A tyrosine on a helix of cytochrome c from Neisseriaceae marked this binding site, among hydrophobic side chains and beside a set of strands and polar loops. Against it lay a 64-residue minibinder with three helices. Every structure and binding effect described here was computed, and none was measured.

Target: MKRVLSVAAALFCLAACSPEQGDAVSKAASDTVQTLTSMDGKISISVHNSHFTDIIADSARHPKNVPASSLILLQHDPEARITIYAANNGPAQTDAKAYFAELKTALQSDETQNVRVGIATDNRMNYQTDREDRQGKFNQYCIAIHEANIYTVCAYSHHAGQKELSEVLKELSLSR

Starting binder: QSKKEKKLFKKLLKKFLKIMKKKAKKKGSFFDPIFILNYLYKHKKKKGVSDKDLLKDLLKEFGF

Co-folded model of the target and the binder:
Amino acid sequence: MKRVLSVAAALFCLAACSPEQGDAVSKAASDTVQTLTSMDGKISISVHNSHFTDIIADSARHPKNVPASSLILLQHDPEARITIYAANNGPAQTDAKAYFAELKTALQSDETQNVRVGIATDNRMNYQTDREDRQGKFNQYCIAIHEANIYTVCAYSHHAGQKELSEVLKELSLSR
Amino acid sequence: QSKKEKKLFKKLLKKFLKIMKKKAKKKGSFFDPIFILNYLYKHKKKKGVSDKDLLKDLLKEFGF
């Protein structure tokens, strides 16, 4: 009975799922997922239907005003025209509430940028910047992360808007 | 942790942010304040280092 049920379950799968499971597998296989992992293994970002490539070795393409020593992820999708970076800013020196309060104040003091700051959680605060410069539009969506270390994870583009930028960072996780 | 130390930290942060934002604007680029905040938290306990020396090192770190 138990062994027959196991074989019958497999036969049900084969008989019922041959054409439909093949179609379902084809549909599932057509959705692509990239997992972008930082050099220190701490940050992983799952992105869907994307064409990111690691460009961290190309120093000429590093984001301006990000310390090279902090940079742990740099990925670019030429079709979406989106760049994702992550920075490790070292050990946390204050609690999260104090840190995010100071960061919010610093971000909101920038009169030259259209900056919007989200509501801080226990360990994350997002913020976004939209501006136009000599190269045209520049939009950036960032997540500040307060754990044992401070991380900054940003998606930026000269073309994509905040909807697309926040979407590519939606599935961000931290490992131990 | 003292109220005096916290007040001095905030003054230094505002000063460095103002300088770095002006230099980034001159190059037509964005400067994220998070990097100044993190830099100052990392270095605020160093003794024998003046604010001028900290700023010089910060400018060098960012290629100014």
């Amino acid at each position: 009975m138990k062994r027959v049920l196991s074989v019958a379950a497999a036969l049900f799968c084969l008989a019922a799922c041959s054409p439909e499971q093949g179609d379902a597998v084809s549909k599932a296989a057509s959705d692509t997922v990239q997992t972008l992992t930082s050099m220190d293994g701490k940050i992983s970002i799952s992105v869907h239907n994307s064409h990111f490539t690691d460009i961290i070795a190309d120093s000429a393409r590093h984001p301006k005003n990000v310390p090279a020593s902090s940079l742990i992820l740099l990925q670019h999708d030429p079709e979406a025209r989106i760049t994702i970076y992550a920075a490790n800013n070292g050990p946390a020196q204050t609690d999260a509430k104090a840190y995010f309060a100071e960061l919010k104040t610093a971000l909101q003091s920038d009169e030259t940028q259209n900056v919007r700051v989200g509501i801080a959680t226990d360990n994350r605060m997002n913020y976004q910047t939209d501006r136009e410069d000599r190269q045209g539009k520049f939009n950036q969506y960032c997540i500040a992360i307060h754990e044992a270390n401070i991380y900054t994870v940003c998606a930026y583009s000269h073309h994509a808007g905040q909807k697309e930028l926040s979407e590519v960072l939606k599935e961000l996780s931290l490992s131990r | 942790q003292s109220k005096k130390e916290k007040k001095l930290f905030k003054k230094l942060l505002k000063k460095f942010l103002k300088i770095m934002k002006k230099k980034a604007k001159k190059k037509g680029s964005f400067f994220d304040p998070i990097f100044i905040l993190n830099y100052l938290y990392k270095h605020k306990k160093k003794k024998g280092v003046s604010d001028k020396d900290l700023l010089k090192d910060l400018l060098k770190e960012f290629g100014f």

The binder's second helix lay against that tyrosine, Tyr99, while its first ran along the target from Glu102 to Asp110. Each variant was compared with the template, the best design up to that point. Swapped residues below are the binder's, and the partners they touched are the target's.

The first variant put methionine in place of Lys25, which grazed Thr112, and tyrosine in place of Ile34, which packed against Leu103 and Thr152. These swaps were expected to lower affinity sharply. Met25 reached Arg131, and Tyr34 hydrogen-bonded to Asn89 and the backbone of Tyr151 and Thr152. Burying a large polar ring may have cost more than those bonds repaid.

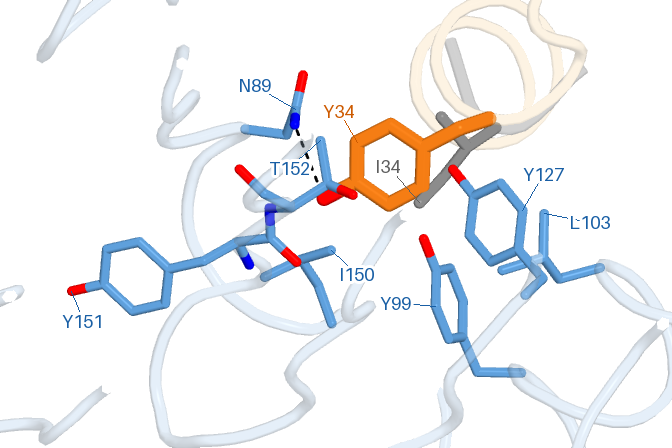
Tyrosine (orange) in place of Ile34 (gray), with target residues in blue, including Asn89, Leu103 and Thr152. The close-ups each come from a single predicted structure, whose polar contacts are dashed; the text goes by what most predictions agree on, which may be fewer bonds.

Glutamine in place of Lys21 came with serine in place of Asn38. The lysine had touched Ser109 and Asp110, the asparagine Asn89 and Tyr99. In the model, the change seemed to hurt. Gln21 bonded to Asp110 but left Ser109, and Ser38 bonded to the Asn89 backbone but left Tyr99. Lost charge or shorter reach could explain it.

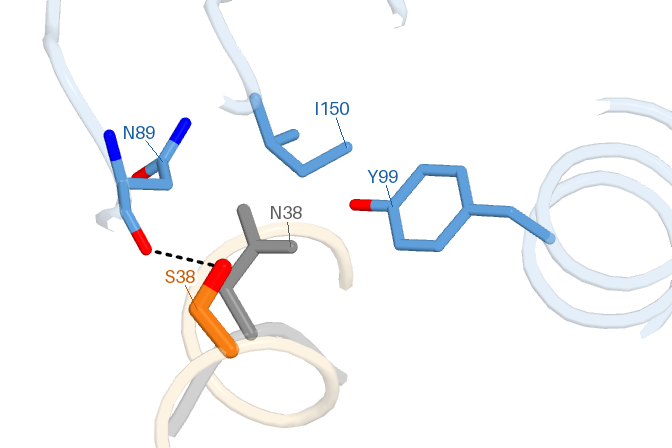
Serine in place of Asn38, with target Asn89, Tyr99 and Ile150.

Next came arginine in place of Lys21, the partner of Ser109 and Asp110, and glutamine in place of Lys42, which had no steady contact. This variant was predicted to bind more strongly and became the template. Arg21 kept the lysine's contacts, adding a salt bridge to Asp110 and a hydrogen bond to the Ala106 backbone, as its broad guanidinium group allows. Gln42 settled against Gln93, so either swap may have helped.

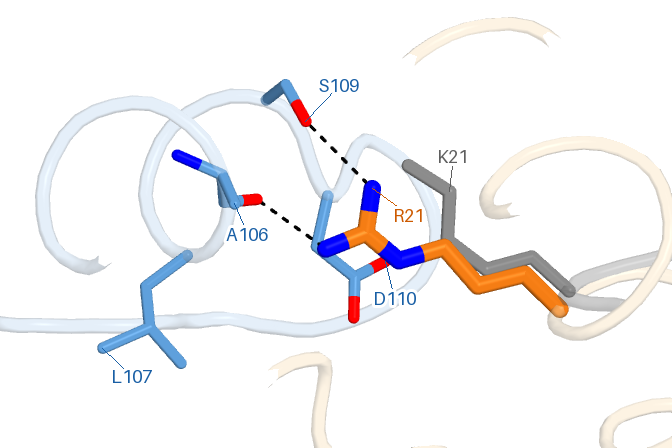
Arginine in place of Lys21, with target Ala106, Ser109 and Asp110.

Valine in place of Leu37, which lay on Tyr99, Glu102 and Leu103, was paired with methionine in place of the binder's Phe64, which brushed Asn65. A large drop in affinity was expected. Val37 reached only Leu103, while Met64 remained marginal. The shorter valine probably left the target helix poorly covered.

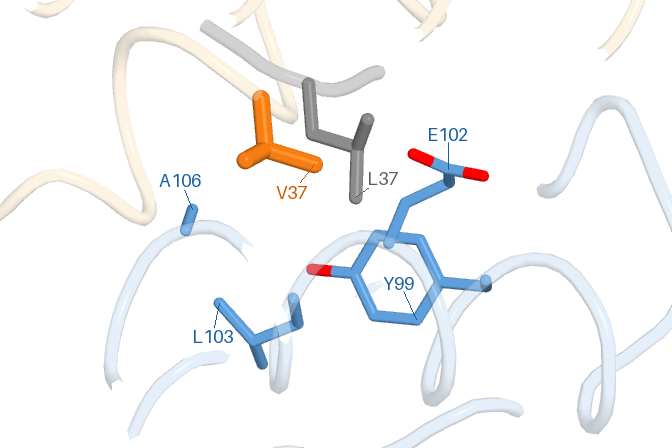
Valine in place of Leu37, with target Tyr99, Glu102 and Leu103.

Another variant had glutamine in place of Arg21, which held Ala106, Ser109 and Asp110, and histidine in place of Asn38, now bonded to the backbone of Asn89 and Pro91. The change seemed to hurt predicted binding badly. Gln21 bonded to Asp110 without a salt bridge, and His38 traded the backbone bonds for one to Tyr99. Both losses plausibly mattered.

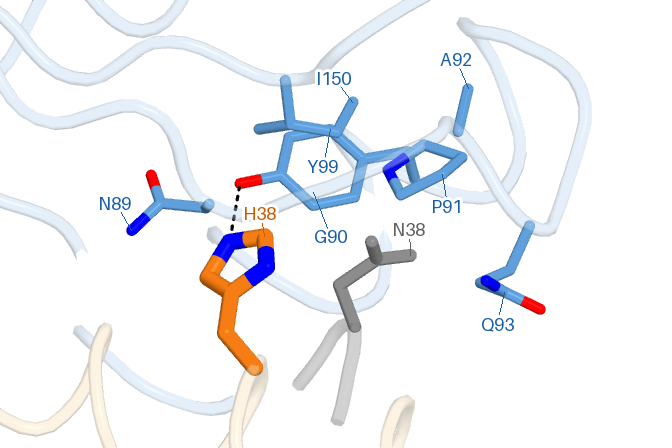
Histidine in place of Asn38, with target Asn89, Pro91 and Tyr99.

Proline in place of Leu13, which rested on Glu102, accompanied threonine in place of the backbone-bonding Asn38. The variant probably bound far less strongly, by the computed result. No reliable pose emerged, so contacts could not explain why, though proline may have disrupted the first helix.

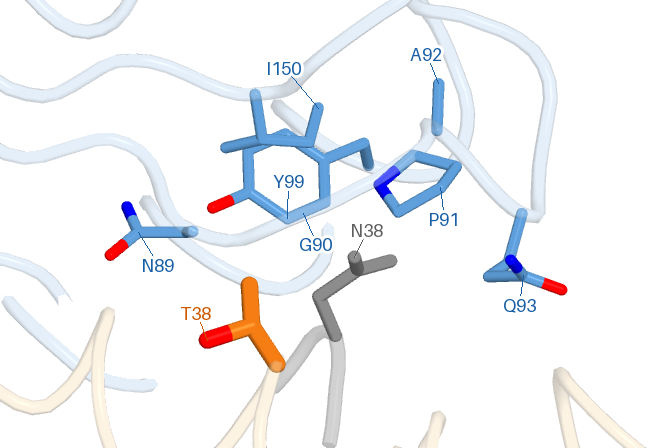
Threonine in place of Asn38, with target Asn89, Pro91 and Ile150.

Valine in place of Ile34 was tried with methionine in place of Glu61. The isoleucine had sat among Leu103, Ala144, Ile150 and Thr152, and the glutamate had touched Pro67 and Ser69. The swaps were expected to raise affinity, and both entered the template. Val34 packed against Leu103 and Tyr127, its backbone bonding to Tyr99, while Met61 only skimmed Pro67. A smaller side chain may have seated the helix better, though neither swap was tested alone.

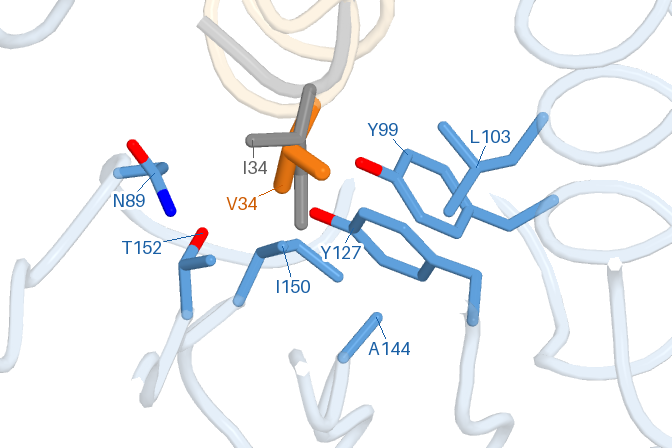
Valine in place of Ile34, with target Tyr99, Leu103 and Tyr127.

Threonine in place of Ser2, which had no lasting contact, came with threonine in place of Pro33, which lay on Leu103, Ala106 and Leu107. The change seemed to hurt modelled binding. Thr33 left the leucines and bonded to Asp110, and the binder shifted, separating its Lys10 from Glu102 and its Leu17 from Ala106. That displacement may explain the decline.

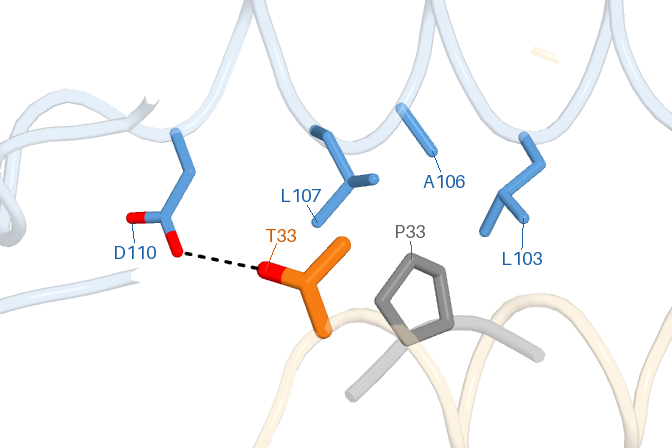
Threonine in place of Pro33, with target Leu103, Leu107 and Asp110.

Isoleucine in place of Arg21, the salt-bridge partner of Asp110, was combined with glutamate in place of Lys27, which grazed the target's Lys64. The variant was predicted to bind much less strongly. Glu27 packed against that lysine, and Ile21 against Asp110 and Gln113. A hydrocarbon side chain cannot reproduce arginine's polar bonds, the likelier source of the loss.

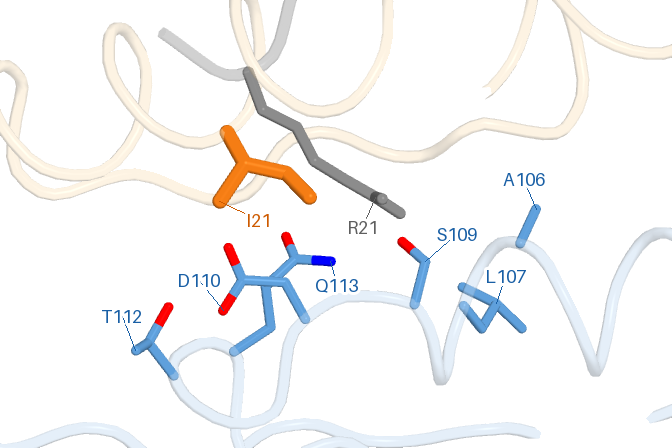
Isoleucine in place of Arg21, with target Ser109, Asp110 and Gln113.

Valine in place of Asp32 and leucine in place of Phe62 followed. The aspartate, in the loop before the second helix, had hydrogen-bonded to Tyr127, and the third-helix phenylalanine had covered Asn65, Val66 and Pro67. Affinity was expected to fall steeply. The binder moved, Val32 met Asn65, and Leu62 lost steady contact. Losing the aspartate's bond may have helped unseat it.

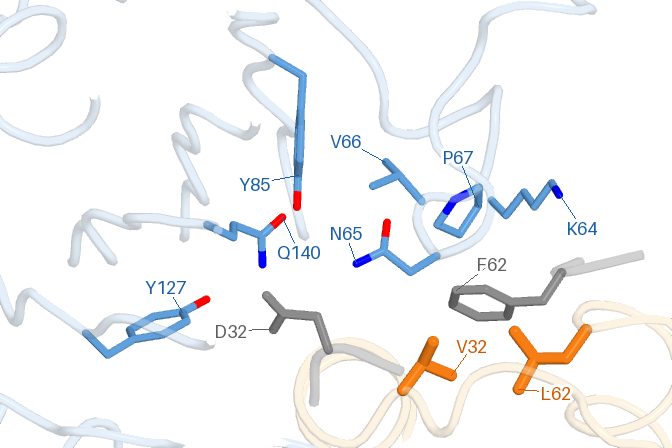
Valine in place of Asp32 and leucine in place of Phe62, with target Asn65, Pro67 and Tyr127.

Serine in place of Leu17, which packed against Ala106, came with asparagine in place of Phe62, the cover for Asn65 to Pro67. The change seemed very damaging in the model. The pose shifted, with Ser17 out of contact and Asn62 scarcely reaching Asn65. Polar side chains probably suited these packing positions poorly.

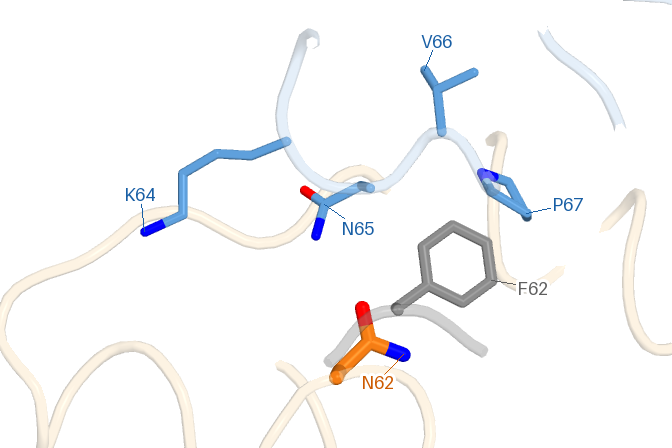
Asparagine in place of Phe62, with target Asn65, Val66 and Pro67.

Isoleucine in place of Leu17, beside Ala106, was paired with tyrosine in place of Asp32, beside Tyr127. Predicted binding was much weaker. Ile17 still reached Ala106, but Tyr32 lay against Asn65 in a displaced pose. As with valine, removing the aspartate was a plausible cause.

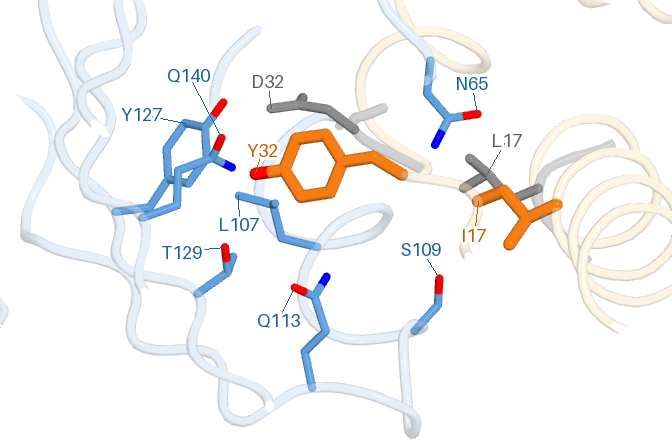
Tyrosine in place of Asp32 and isoleucine in place of Leu17, with target Asn65, Leu107 and Tyr127.

Tyrosine in place of Phe35, which touched Pro67 and Asn89, accompanied valine in place of Phe62, on Asn65 to Pro67. The swaps were expected to leave affinity roughly intact, and the template stayed. Tyr35 kept its partners and added Val66, while Val62 retained Asn65 and Pro67. Position 62 apparently did not require a ring, at least alongside Tyr35.

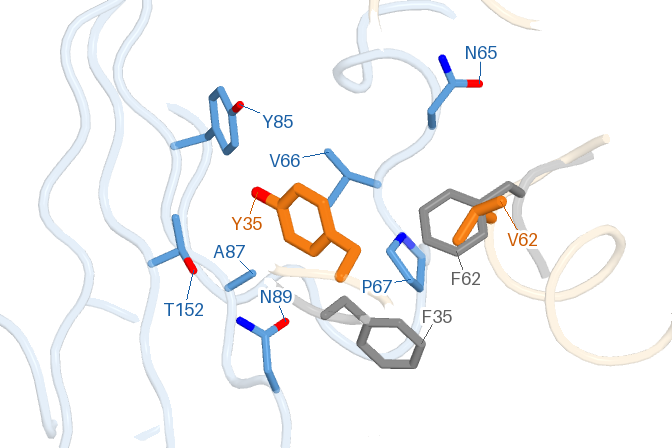
Tyrosine in place of Phe35 and valine in place of Phe62, with target Val66, Pro67 and Asn89.

Alanine in place of Leu13, by now only brushing Glu102, came with glutamate in place of Asp32, the partner of Tyr127. The change seemed to hurt greatly in the prediction. Ala13 lost contact and the pose shifted. Glu32 reached Gln113 and formed a salt bridge with Arg131, but approached the like-charged Asp110. Side-chain length may therefore have mattered even with the charge preserved.

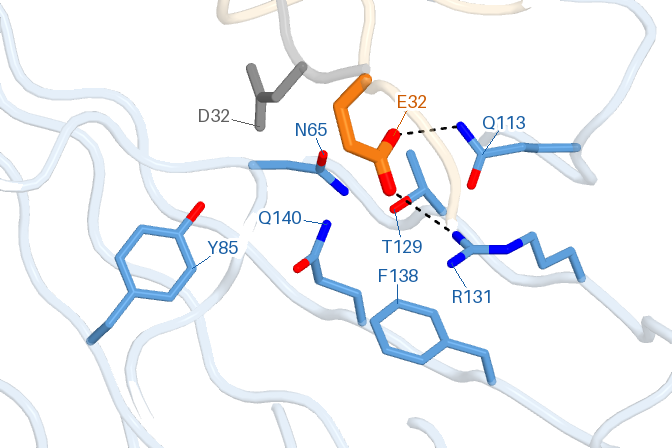
Glutamate in place of Asp32, with target Gln113, Arg131 and Gln140.

Arginine in place of the lightly engaged Leu13 was tried with valine in place of Asn38, then bonded to the backbone of Asn89, Pro91 and Gln93. The variant was computed to bind far less strongly. Arg13 found Ala106, and Val38 merely packed against Asn89. Valine's side chain cannot hydrogen-bond, which probably contributed.

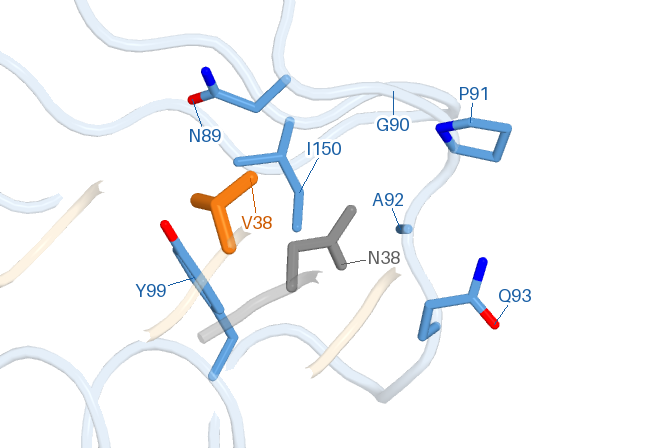
Valine in place of Asn38, with target Asn89, Pro91 and Gln93.

Glutamate in place of Lys27, at the edge of the target's Lys64, was combined with threonine in place of Pro33, on Leu103, Ala106 and Leu107. The swaps were expected to raise affinity, and this variant became the template. Thr33 stayed on both leucines, while Glu27 and the binder's Met20, Lys23 and Ser29 gathered around Asn65. Each swap had appeared in a weaker-ranked pair, so their effects seemed to depend on context.

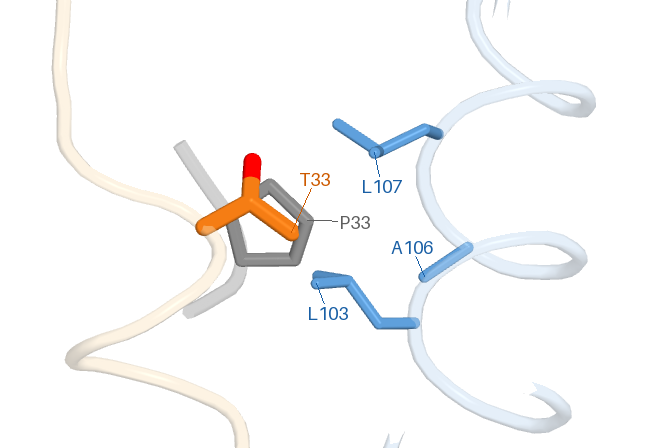
Threonine in place of Pro33, with target Leu103, Ala106 and Leu107.

Glycine in place of Lys25, which had no steady partner, came with serine in place of Phe31, which grazed Asn65. The change seemed to hurt modelled binding severely. Ser31 bonded to Tyr85, but the pose shifted and first-helix contacts with Glu102, Ala106 and Asn65 were lost. The old residues' slight contacts did not explain this; they may have supported the binder's own fold.

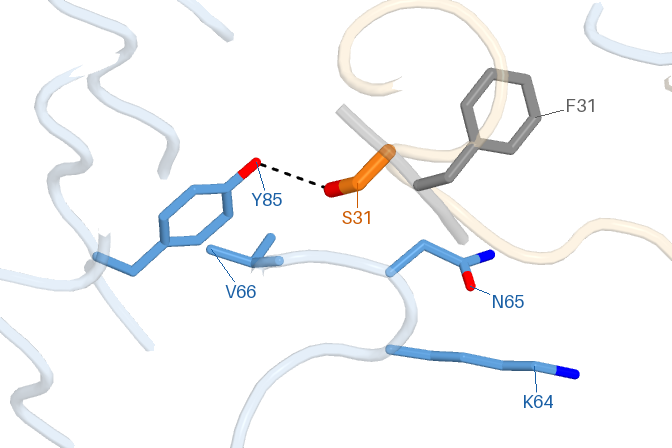
Serine in place of Phe31, with target Lys64, Asn65 and Tyr85.

The best design overall carried Arg21, Glu27, Thr33, Val34, Gln42 and Met61. It was predicted to bind far better than the starting binder, with a confidently modelled interface.

Final binder: QSKKEKKLFKKLLKKFLKIMRKKAKKEGSFFDTVFILNYLYQHKKKKGVSDKDLLKDLLKMFGF

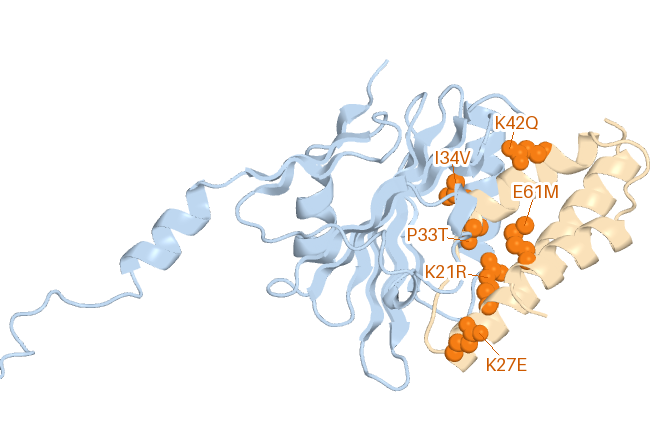
The final complex, with the target pale blue, the binder pale orange and side chains that differ from the start as orange spheres.

Because swaps came in pairs, the preferences at single positions remained inferences. On the binder's second helix, the predictions favored compact valine at 34, leucine at 37 across the target's Tyr99 and Leu103, and asparagine at 38 for the backbone around Asn89 and Pro91. Aromatic rings at 35 and 41 covered Pro67 and Tyr99, respectively. On the first helix, they favored leucine at 17 against Ala106 and arginine at 21 for Ser109 and Asp110, with Lys10 paired to Glu102.

They also favored Glu27 together with Thr33, polar partners around the target's Asn65, and a short aspartate at 32, which ended up bonded to Tyr85 and Thr152. The binder's Phe30 packed among Tyr85, Phe138 and Tyr156, and position 62 took phenylalanine or, alongside Tyr35, valine. The predictions argued against a bulky residue at 34, a shorter one at 37, a neutral one at 21, and any of the replacements tried for Asp32 or Asn38. They also counseled caution with lightly engaged residues such as Leu13, Lys25 and Phe31, since every variant that shifted the pose ranked below its template.